# Design review: a minibinder against a LytTR family regulator

The site on this LytTR family transcriptional regulator from Bacillota posed a mixed chemical problem. Valines and aromatic rings lay exposed on its strands, among acidic side chains and polar loops, so a binder had to cover greasy surface while satisfying the polar groups beside it. All structures and outcomes here were computed, and none was confirmed by experiment.

Target sequence: MKFTIQQITDSRAEEVLVKCCDSQAAWVEKVRKVVSAQNTVGVYKNGAFYRLELSDIYYFEVVDGNSFIYGNSDVYVSHEKLYEFEKQSQGMAFFRCSKSMVLNADKIEYIKPSVSGRFEAVLTNGETVIVSRKYVSELKRLLGM

Starting binder, 65 residues: QSSKQLERRFLRALAFFEAQGPRGATRAQREELLRAAREYARSEPGSPEAREAFEEALRLVRRAQ

This is the structural model for those sequences.
Amino acid sequence: MKFTIQQITDSRAEEVLVKCCDSQAAWVEKVRKVVSAQNTVGVYKNGAFYRLELSDIYYFEVVDGNSFIYGNSDVYVSHEKLYEFEKQSQGMAFFRCSKSMVLNADKIEYIKPSVSGRFEAVLTNGETVIVSRKYVSELKRLLGM
Amino acid sequence: QSSKQLERRFLRALAFFEAQGPRGATRAQREELLRAAREYARSEPGSPEAREAFEEALRLVRRAQ
């Protein structure tokens, strides 16, 4: 089986192409699972372990040294540190919005100015989060401002 | 907005409490769950959902003791 790697400079263009005779073959399913894991994170709730799609996550927050993942209507415990989640979510609409939070810009409904150069980001589930001054430039870049 | 933020504080406290297992929660974690649930319920007076959240927090804390 031929294996080819093409190095690129834009992580948003990364892809996996599988040429196979049987799309239900066991090796194809293993590749599908690896690719799917790139777009999911492990979380805990009610003592159970889940994998969540990154696209379903609103934000990641560290509170008193503990990591939490916030969905549309639920909160989960994460065992990842802030920098680990930041790396996992690279190439997606996630950005660091404060010292303790990584926010999914795709979940922002609108923004408005706040005090001291901060912005309030109103999310599609009605929640409001603060984007600290240091991170406002990345917010503006992601929103095309 | 304030009510939504209080709901998130409650849900975070609940998730953390439940992650400790049946008898793993500390006194501080039990107290935080009750405080967060109470503040959420007060922010939405008359809300059946917010009241049920507080009653559930009471039941969980009592069973963990």
């Amino acid at each position: 089986m031929k294996f080819t790697i093409q190095q690129i400079t834009d992580s948003r263009a990364e892809e996996v192409l599988v040429k196979c005779c049987d799309s239900q073959a066991a090796w194809v399913e293993k590749v599908r699972k690896v690719v799917s894991a790139q777009n999911t994170v492990g979380v805990y709730k009610n003592g159970a372990f889940y994998r969540l799609e990154l696209s379903d996550i609103y934000y990641f927050e560290v509170v008193d040294g503990n990591s939490f993942i916030y969905g549309n209507s639920d909160v989960y415990v994460s065992h990842e540190k802030l920098y680990e989640f930041e790396k996992q979510s690279q190439g997606m609409a996630f950005f660091r919005c404060s010292k303790s939070m990584v926010l999914n810009a795709d979940k922002i409904e609108y923004i408005k100015p706040s005090v001291s150069g901060r912005f309030e980001a109103v999310l599609t589930n009605g929640e409001t989060v603060i984007v600290s001054r240091k991170y406002v430039s990345e917010l503006k870049r992601l929103l095309g401002m | 907005q304030s009510s939504k933020q209080l709901e998130r504080r409650f849900l975070r406290a609940l998730a953390f409490f439940e992650a400790q297992g049946p008898r793993g929660a500390t006194r501080a974690q039990r107290e935080e769950l009750l405080r967060a649930a109470r503040e959420y319920a007060r922010s939405e007076p008359g809300s059946p959902e917010a009241r049920e959240a507080f009653e559930e927090a009471l039941r969980l804390v009592r069973r963990a003791q």

The starting binder engaged through helix 1. Its K4 and R8 reached the region around target E127, its L11 rested on target V75, and its R12 met target E61, V63, F68 and Y70. Farther along, binder F16 lay against target N66 and F68, and binder E18 against target N46.

Each variant was made from, and compared with, the incumbent, the best design up to that point. All mutations were in the binder.

## 1. K4L+F16H+R27E

K4L+F16H+R27E sent computed binding sharply down. Binder K4 had hydrogen-bonded to the target N125 backbone, which a leucine side chain cannot do, and histidine offered a smaller, more polar ring to target F68. Binder R27, on helix 2, had no lasting contact. The variant could not be placed reliably, and the loss could not be assigned to one mutation.

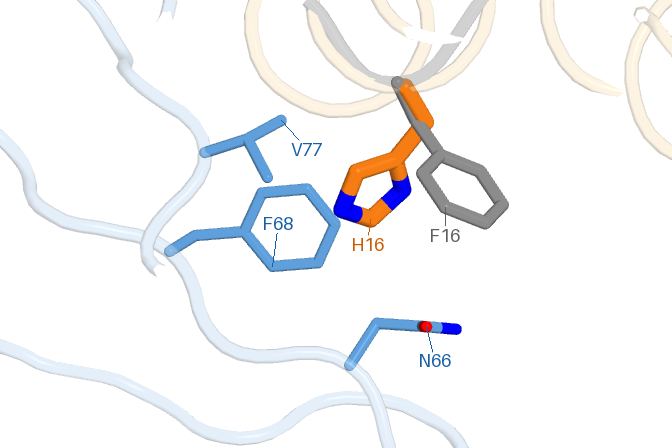
F16H overlaid on the incumbent's pose, with the old side chain gray, the new one orange, and target N66, F68 and V77 blue. Each close-up shows one of several predicted models, with close polar atoms joined by dashes; the text goes by what most predictions agree on, which may be fewer bonds.

## 2. R12K+F16L

With R12K+F16L, the design was far less likely to bind, by the model. Binder R12 had formed a salt bridge with target E61 and a hydrogen bond with target Y70. Lysine kept the charge but lacked the flat guanidinium group, while leucine removed the ring beside target F68. Preserving charge and hydrophobicity was apparently not enough.

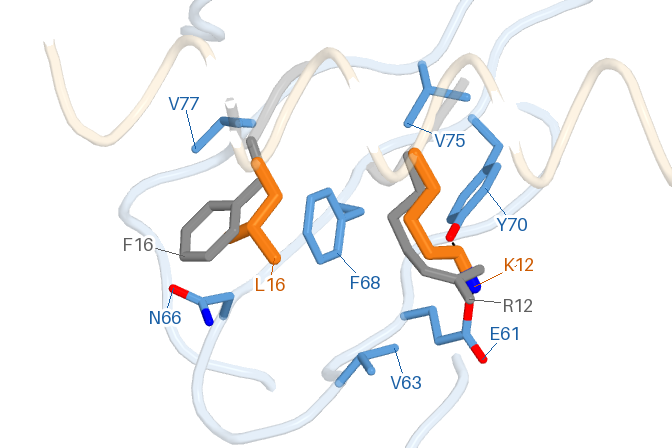
R12K+F16L with target E61, V63, N66, F68 and Y70.

## 3. Q1I+R12M

Computed binding fell steeply with Q1I+R12M. Binder Q1 had only grazed target T128, making position 12 the likelier cause. Methionine could in principle cover target V63 and F68, but it lacked arginine's charge and hydrogen-bond donors, and no dependable arrangement emerged.

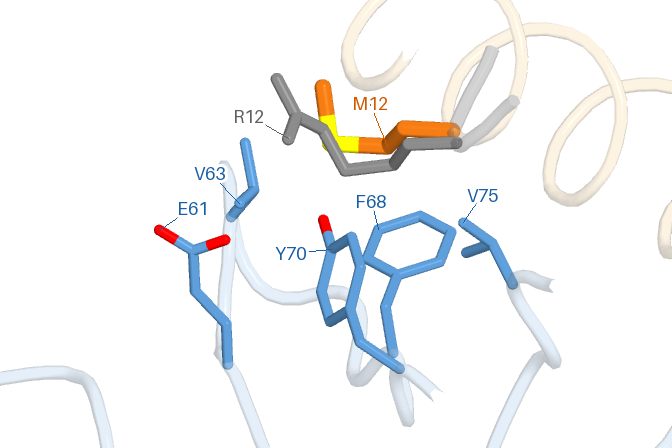
R12M among target E61, V63, F68 and Y70.

## 4. R8K+E18Q

R8K+E18Q lowered computed binding, though less drastically than the preceding variants. Binder R8 had lain against target Y70, paired with target E127 and hydrogen-bonded to the target N72 backbone. The shorter lysine may have struggled to serve all these partners, but the charge removed beside target N46 could also have mattered. The variant's placement was uncertain.

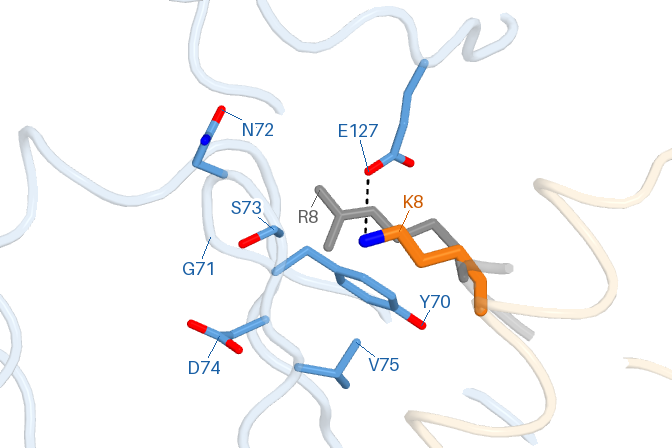
R8K near target Y70, N72 and E127.

## 5. F16Y+A19Y+E31R

F16Y+A19Y+E31R raised computed binding, and this variant became the incumbent. Binder Y16 kept the ring contact with target N66 and F68 and added a hydrogen bond to that asparagine. Where binder A19 had scarcely reached target V77, tyrosine lay against target Y44, V77 and H79 and hydrogen-bonded to the histidine.

Binder position 31, on helix 2, made no persistent contact before or after. Filling the space at position 19 with a polar-tipped ring was a plausible source of the gain, but no variant isolated it. All three mutations were carried forward.

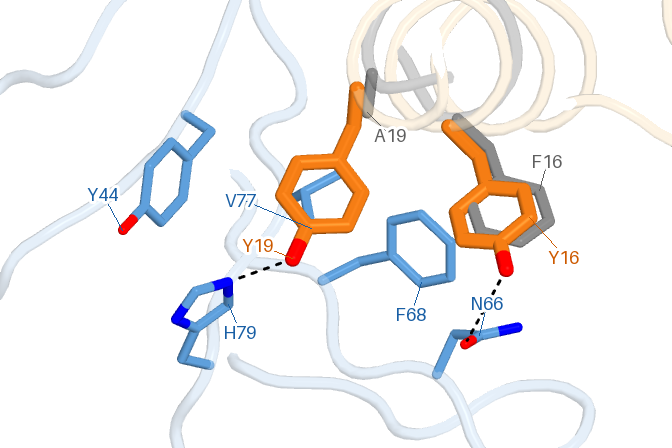
F16Y+A19Y with target Y44, N66, F68, V77 and H79.

## 6. R12N+Y19V

By the model, R12N+Y19V was much less likely to bind than the new incumbent. Both side chains became shorter. Asparagine probably could not span target E61, V63 and F68 as arginine had, and valine had neither the ring that met target Y44 nor a hydroxyl for target H79.

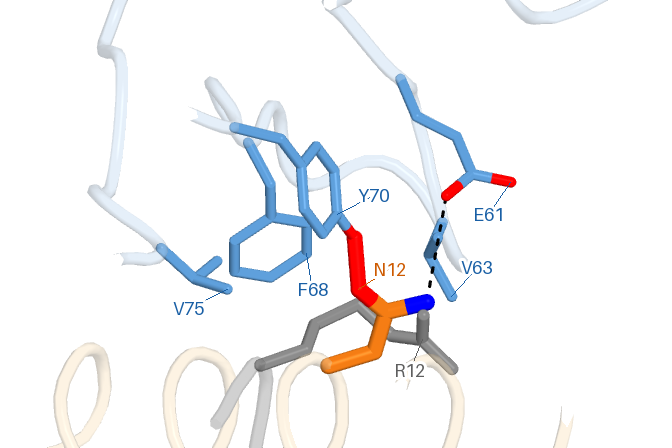
R12N with target E61, V63, F68 and Y70.

## 7. K4Q+R12F

K4Q+R12F brought a large drop in computed binding. Binder K4 had bonded to the target N125 backbone and lain along target G126 and E127. Phenylalanine at position 12 offered a ring to target F68 but no polar partner for target E61 or Y70. Losing two positive charges near acidic residues may have contributed, although no trustworthy structure was available to show this.

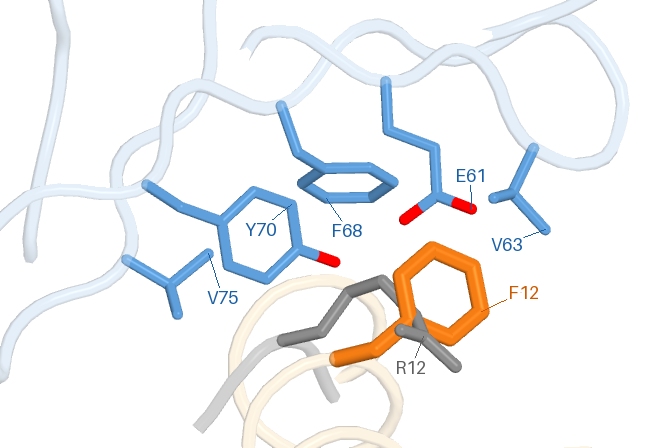
R12F beside target E61, V63, F68 and Y70.

## 8. R8E+L11A

The model made R8E+L11A far less likely to bind. In this incumbent, binder R8 rested against target Y70 and E127, so glutamate would have put one acid beside another. Alanine also removed most of the side chain covering target V75. Repulsion and lost hydrophobic contact were both plausible causes.

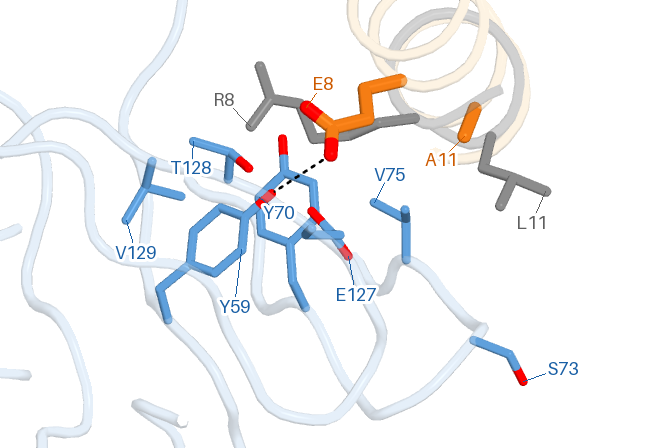
R8E+L11A with target Y70, V75 and E127.

## 9. R12I+A15F+Y19I

Computed binding went far down with R12I+A15F+Y19I. The isoleucines could not reproduce the polar bonds from binder R12 to target E61 and Y70, or from binder Y19 to target H79. Binder A15 had lightly brushed target V75, Y76 and V77. Phenylalanine might have crowded that strand, but the complex was too uncertain to tell.

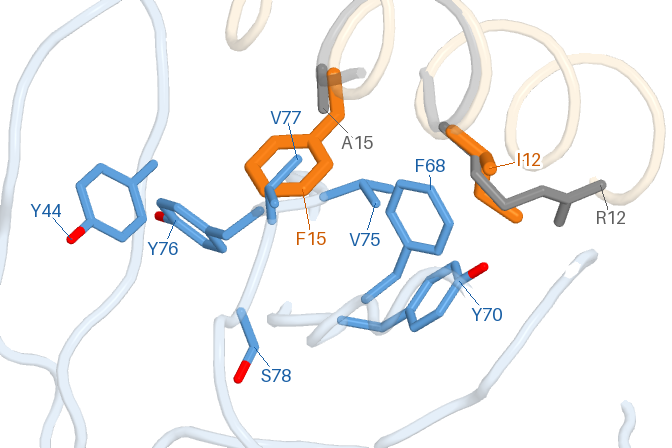
R12I+A15F superimposed on the incumbent's pose, near target F68, Y70, V75, Y76 and V77.

## 10. R8K+R12M+A15I

R8K+R12M+A15I left the design much less likely to bind, according to the model. It replaced both arginines that met target Y70 and put a branched side chain close to target V75 and V77. The loss agreed with variants 3 and 4, so it said little about A15I itself.

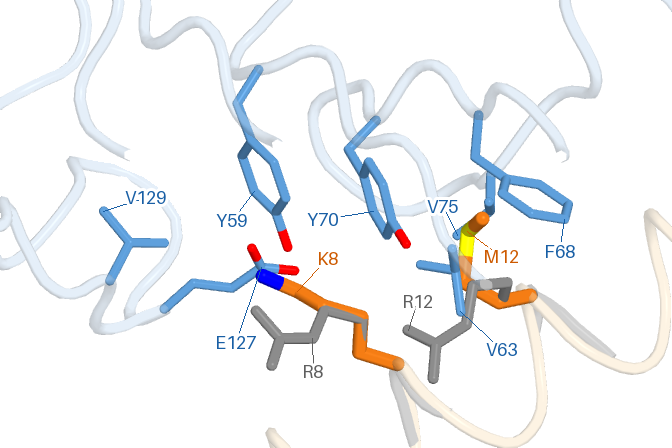
R8K+R12M laid onto the incumbent's pose, with target V63, F68, Y70 and E127.

## 11. L11Q+R35D

L11Q+R35D left computed binding essentially unchanged, and neither mutation was kept. Glutamine preserved leucine's contact with target V75 and added a hydrogen bond to the target S73 backbone. Binder R8 also bonded to that backbone, and binder R12 settled against target Y70. Binder position 35 still had no stable partner. Position 11 therefore seemed to tolerate a polar side chain of similar size, although the extra contacts brought no net gain.

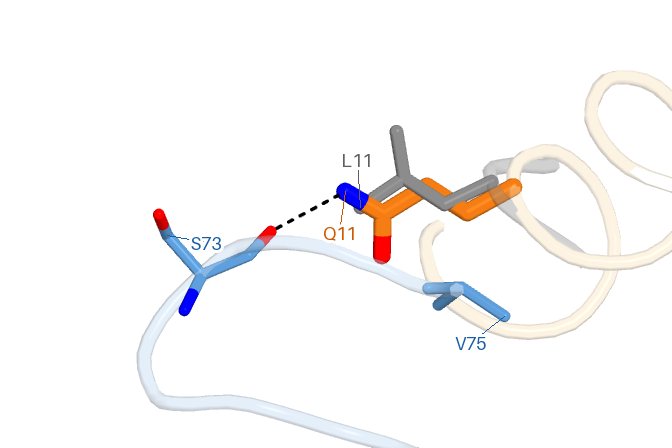
L11Q beside target S73 and V75.

## 12. R8W+L11F+E18N

With R8W+L11F+E18N, computed binding dropped heavily. Bulky rings replaced the flexible cation beside target E127 and the leucine on target V75, while the side chain reaching target N46 was shortened. Crowding or lost charge could explain why the binder found no convincing position.

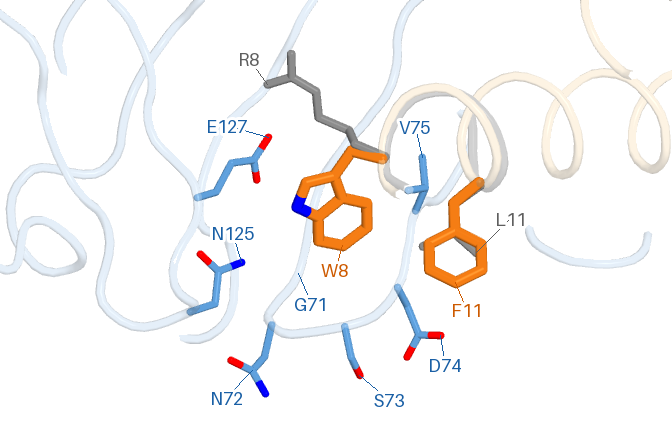
R8W+L11F near target N72, S73, V75 and E127.

## 13. A13V+A64S

A13V+A64S was more likely to bind, by the model, and became the incumbent. Neither position, on helices 1 and 3 respectively, touched the target consistently before or after.

Elsewhere, binder R12 lost its salt bridge to target E61 and its hydrogen bond to target Y70 but stayed against target V63 and F68. Binder R8 left target Y70, and in the new incumbent it bonded to the backbone of target G71, N72 and D74 and formed a salt bridge with target E127. The helix may have shifted subtly, but the contacts did not clearly explain the gain.

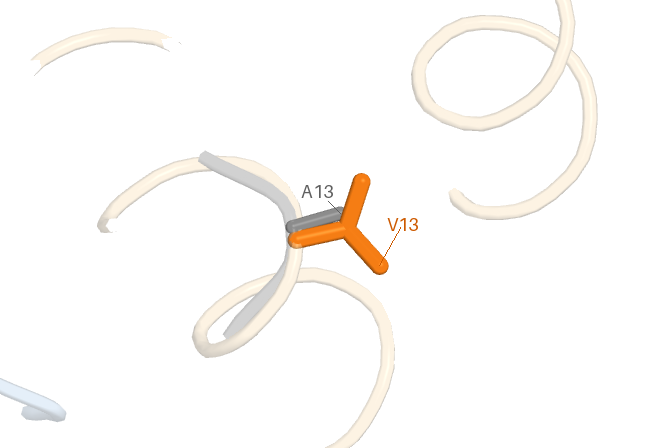
A13V, with no target residue close enough to draw.

## 14. K4L+E7Q+E39R

K4L+E7Q+E39R drove computed binding far below the incumbent's. Binder E7 and E39 had no regular contacts, whereas binder K4 had hydrogen-bonded to the target N125 backbone beside target E127. Together with variant 1, this pointed to the loss of lysine's amino group, although K4L was never tested alone.

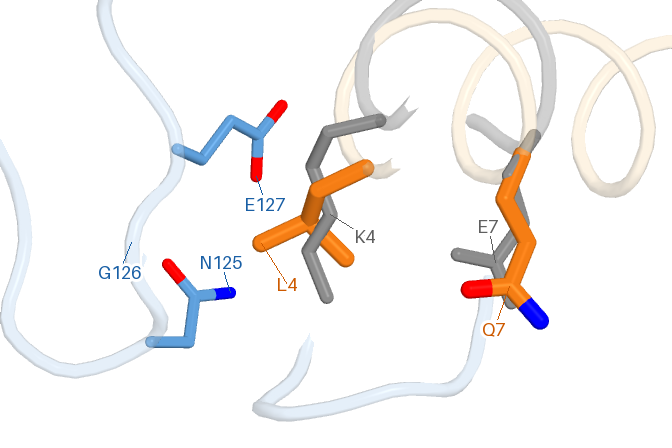
K4L+E7Q with target N125, G126 and E127.

## 15. L11Y+A15I+Y19S

By the model, binding became far less likely with L11Y+A15I+Y19S. Two mutations added bulk near target V75, while serine removed the ring that had covered target Y44, V77 and H79. The helix may have been overfilled in one place and underfilled in another.

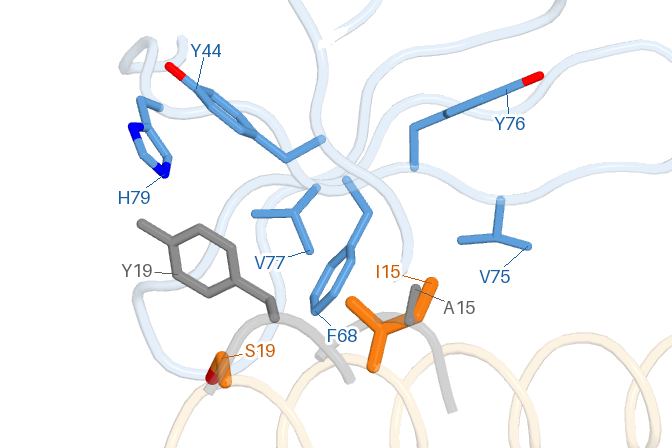
A15I+Y19S with target Y44, V75, V77 and H79.

## 16. R8H+L11I+Y19S

R8H+L11I+Y19S cut computed binding severely. Histidine, shorter and mostly neutral, was unlikely to link the target G71–D74 loop to target E127 as arginine had. Isoleucine changed the shape presented to target V75, and serine again removed the ring at position 19. Their separate effects could not be resolved.

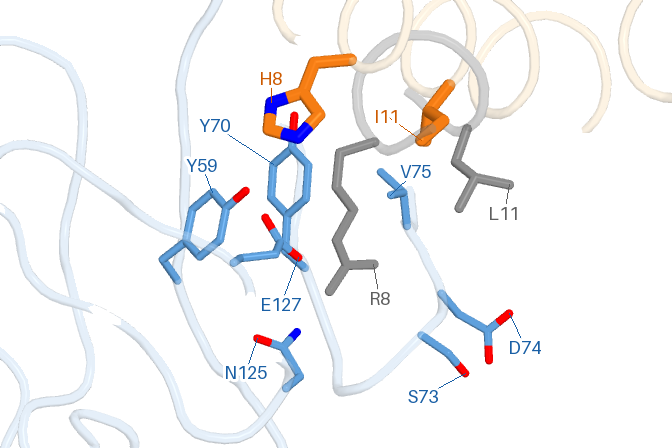
R8H+L11I near target S73, D74, V75 and E127.

## 17. R8K+Y16E

Computed binding went down sharply with R8K+Y16E. Lysine kept the backbone hydrogen bonds to target G71 and N72, but lost the one to target D74 and the salt bridge to target E127. Glutamate at position 16 hydrogen-bonded to target N66 and still touched target F68, though it set a charge where a ring had been. Both side chains thus found partners, but either may have suited them less well.

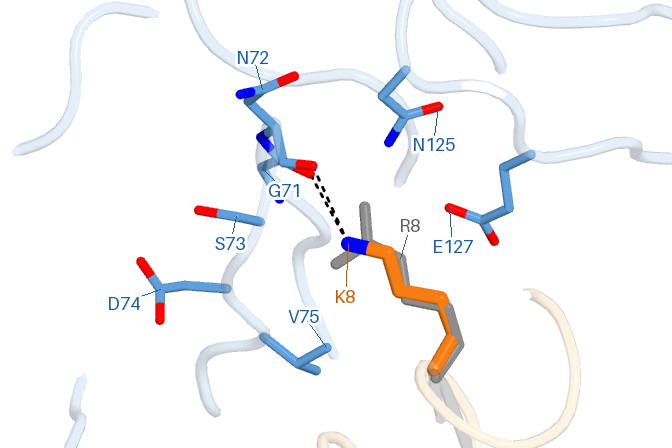
R8K with target G71, N72, D74 and E127.

## What this target wants from a binder

The best design was variant 13, carrying A13V+F16Y+A19Y+E31R+A64S. By the model, it was far more likely to bind than the start, and its interface was predicted with confidence.

Final sequence: QSSKQLERRFLRVLAYFEYQGPRGATRAQRRELLRAAREYARSEPGSPEAREAFEEALRLVRRSQ

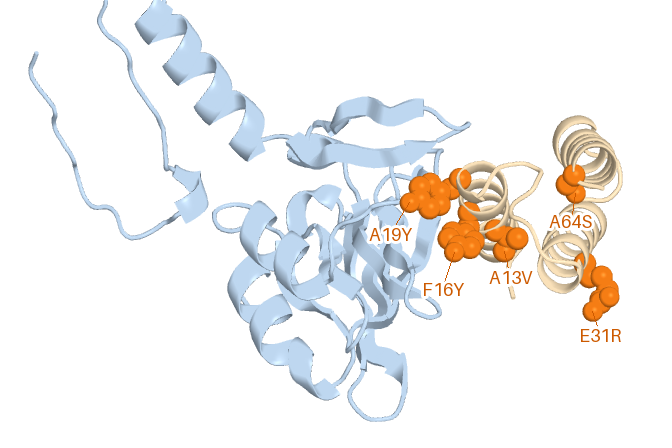
The whole final complex, with the target pale blue, the binder pale orange, and side chains that differ from the start as orange spheres.

The predictions favored a helix face that was cationic at one end and aromatic at the other. Binder K4 and R8 supplied long hydrogen-bond donors for the loop backbones near target E127. Binder Y16 covered target N66 and F68, and binder Y19 covered target Y44, V77 and H79. Between these ends, arginine was favored at position 12, over target V63 and F68. Every variant replacing it fared far worse, even though its salt bridge appeared dispensable. Position 11 accepted leucine or glutamine against target V75, while the need for binder E18 beside target N46 remained unsettled.

The predictions disfavored variants that replaced binder K4, R8 or R12, even with lysine for arginine, as well as those that enlarged binder A15 or put smaller side chains in place of the rings at positions 16 and 19. Because the mutations always came in combinations, each of these preferences remained an inference.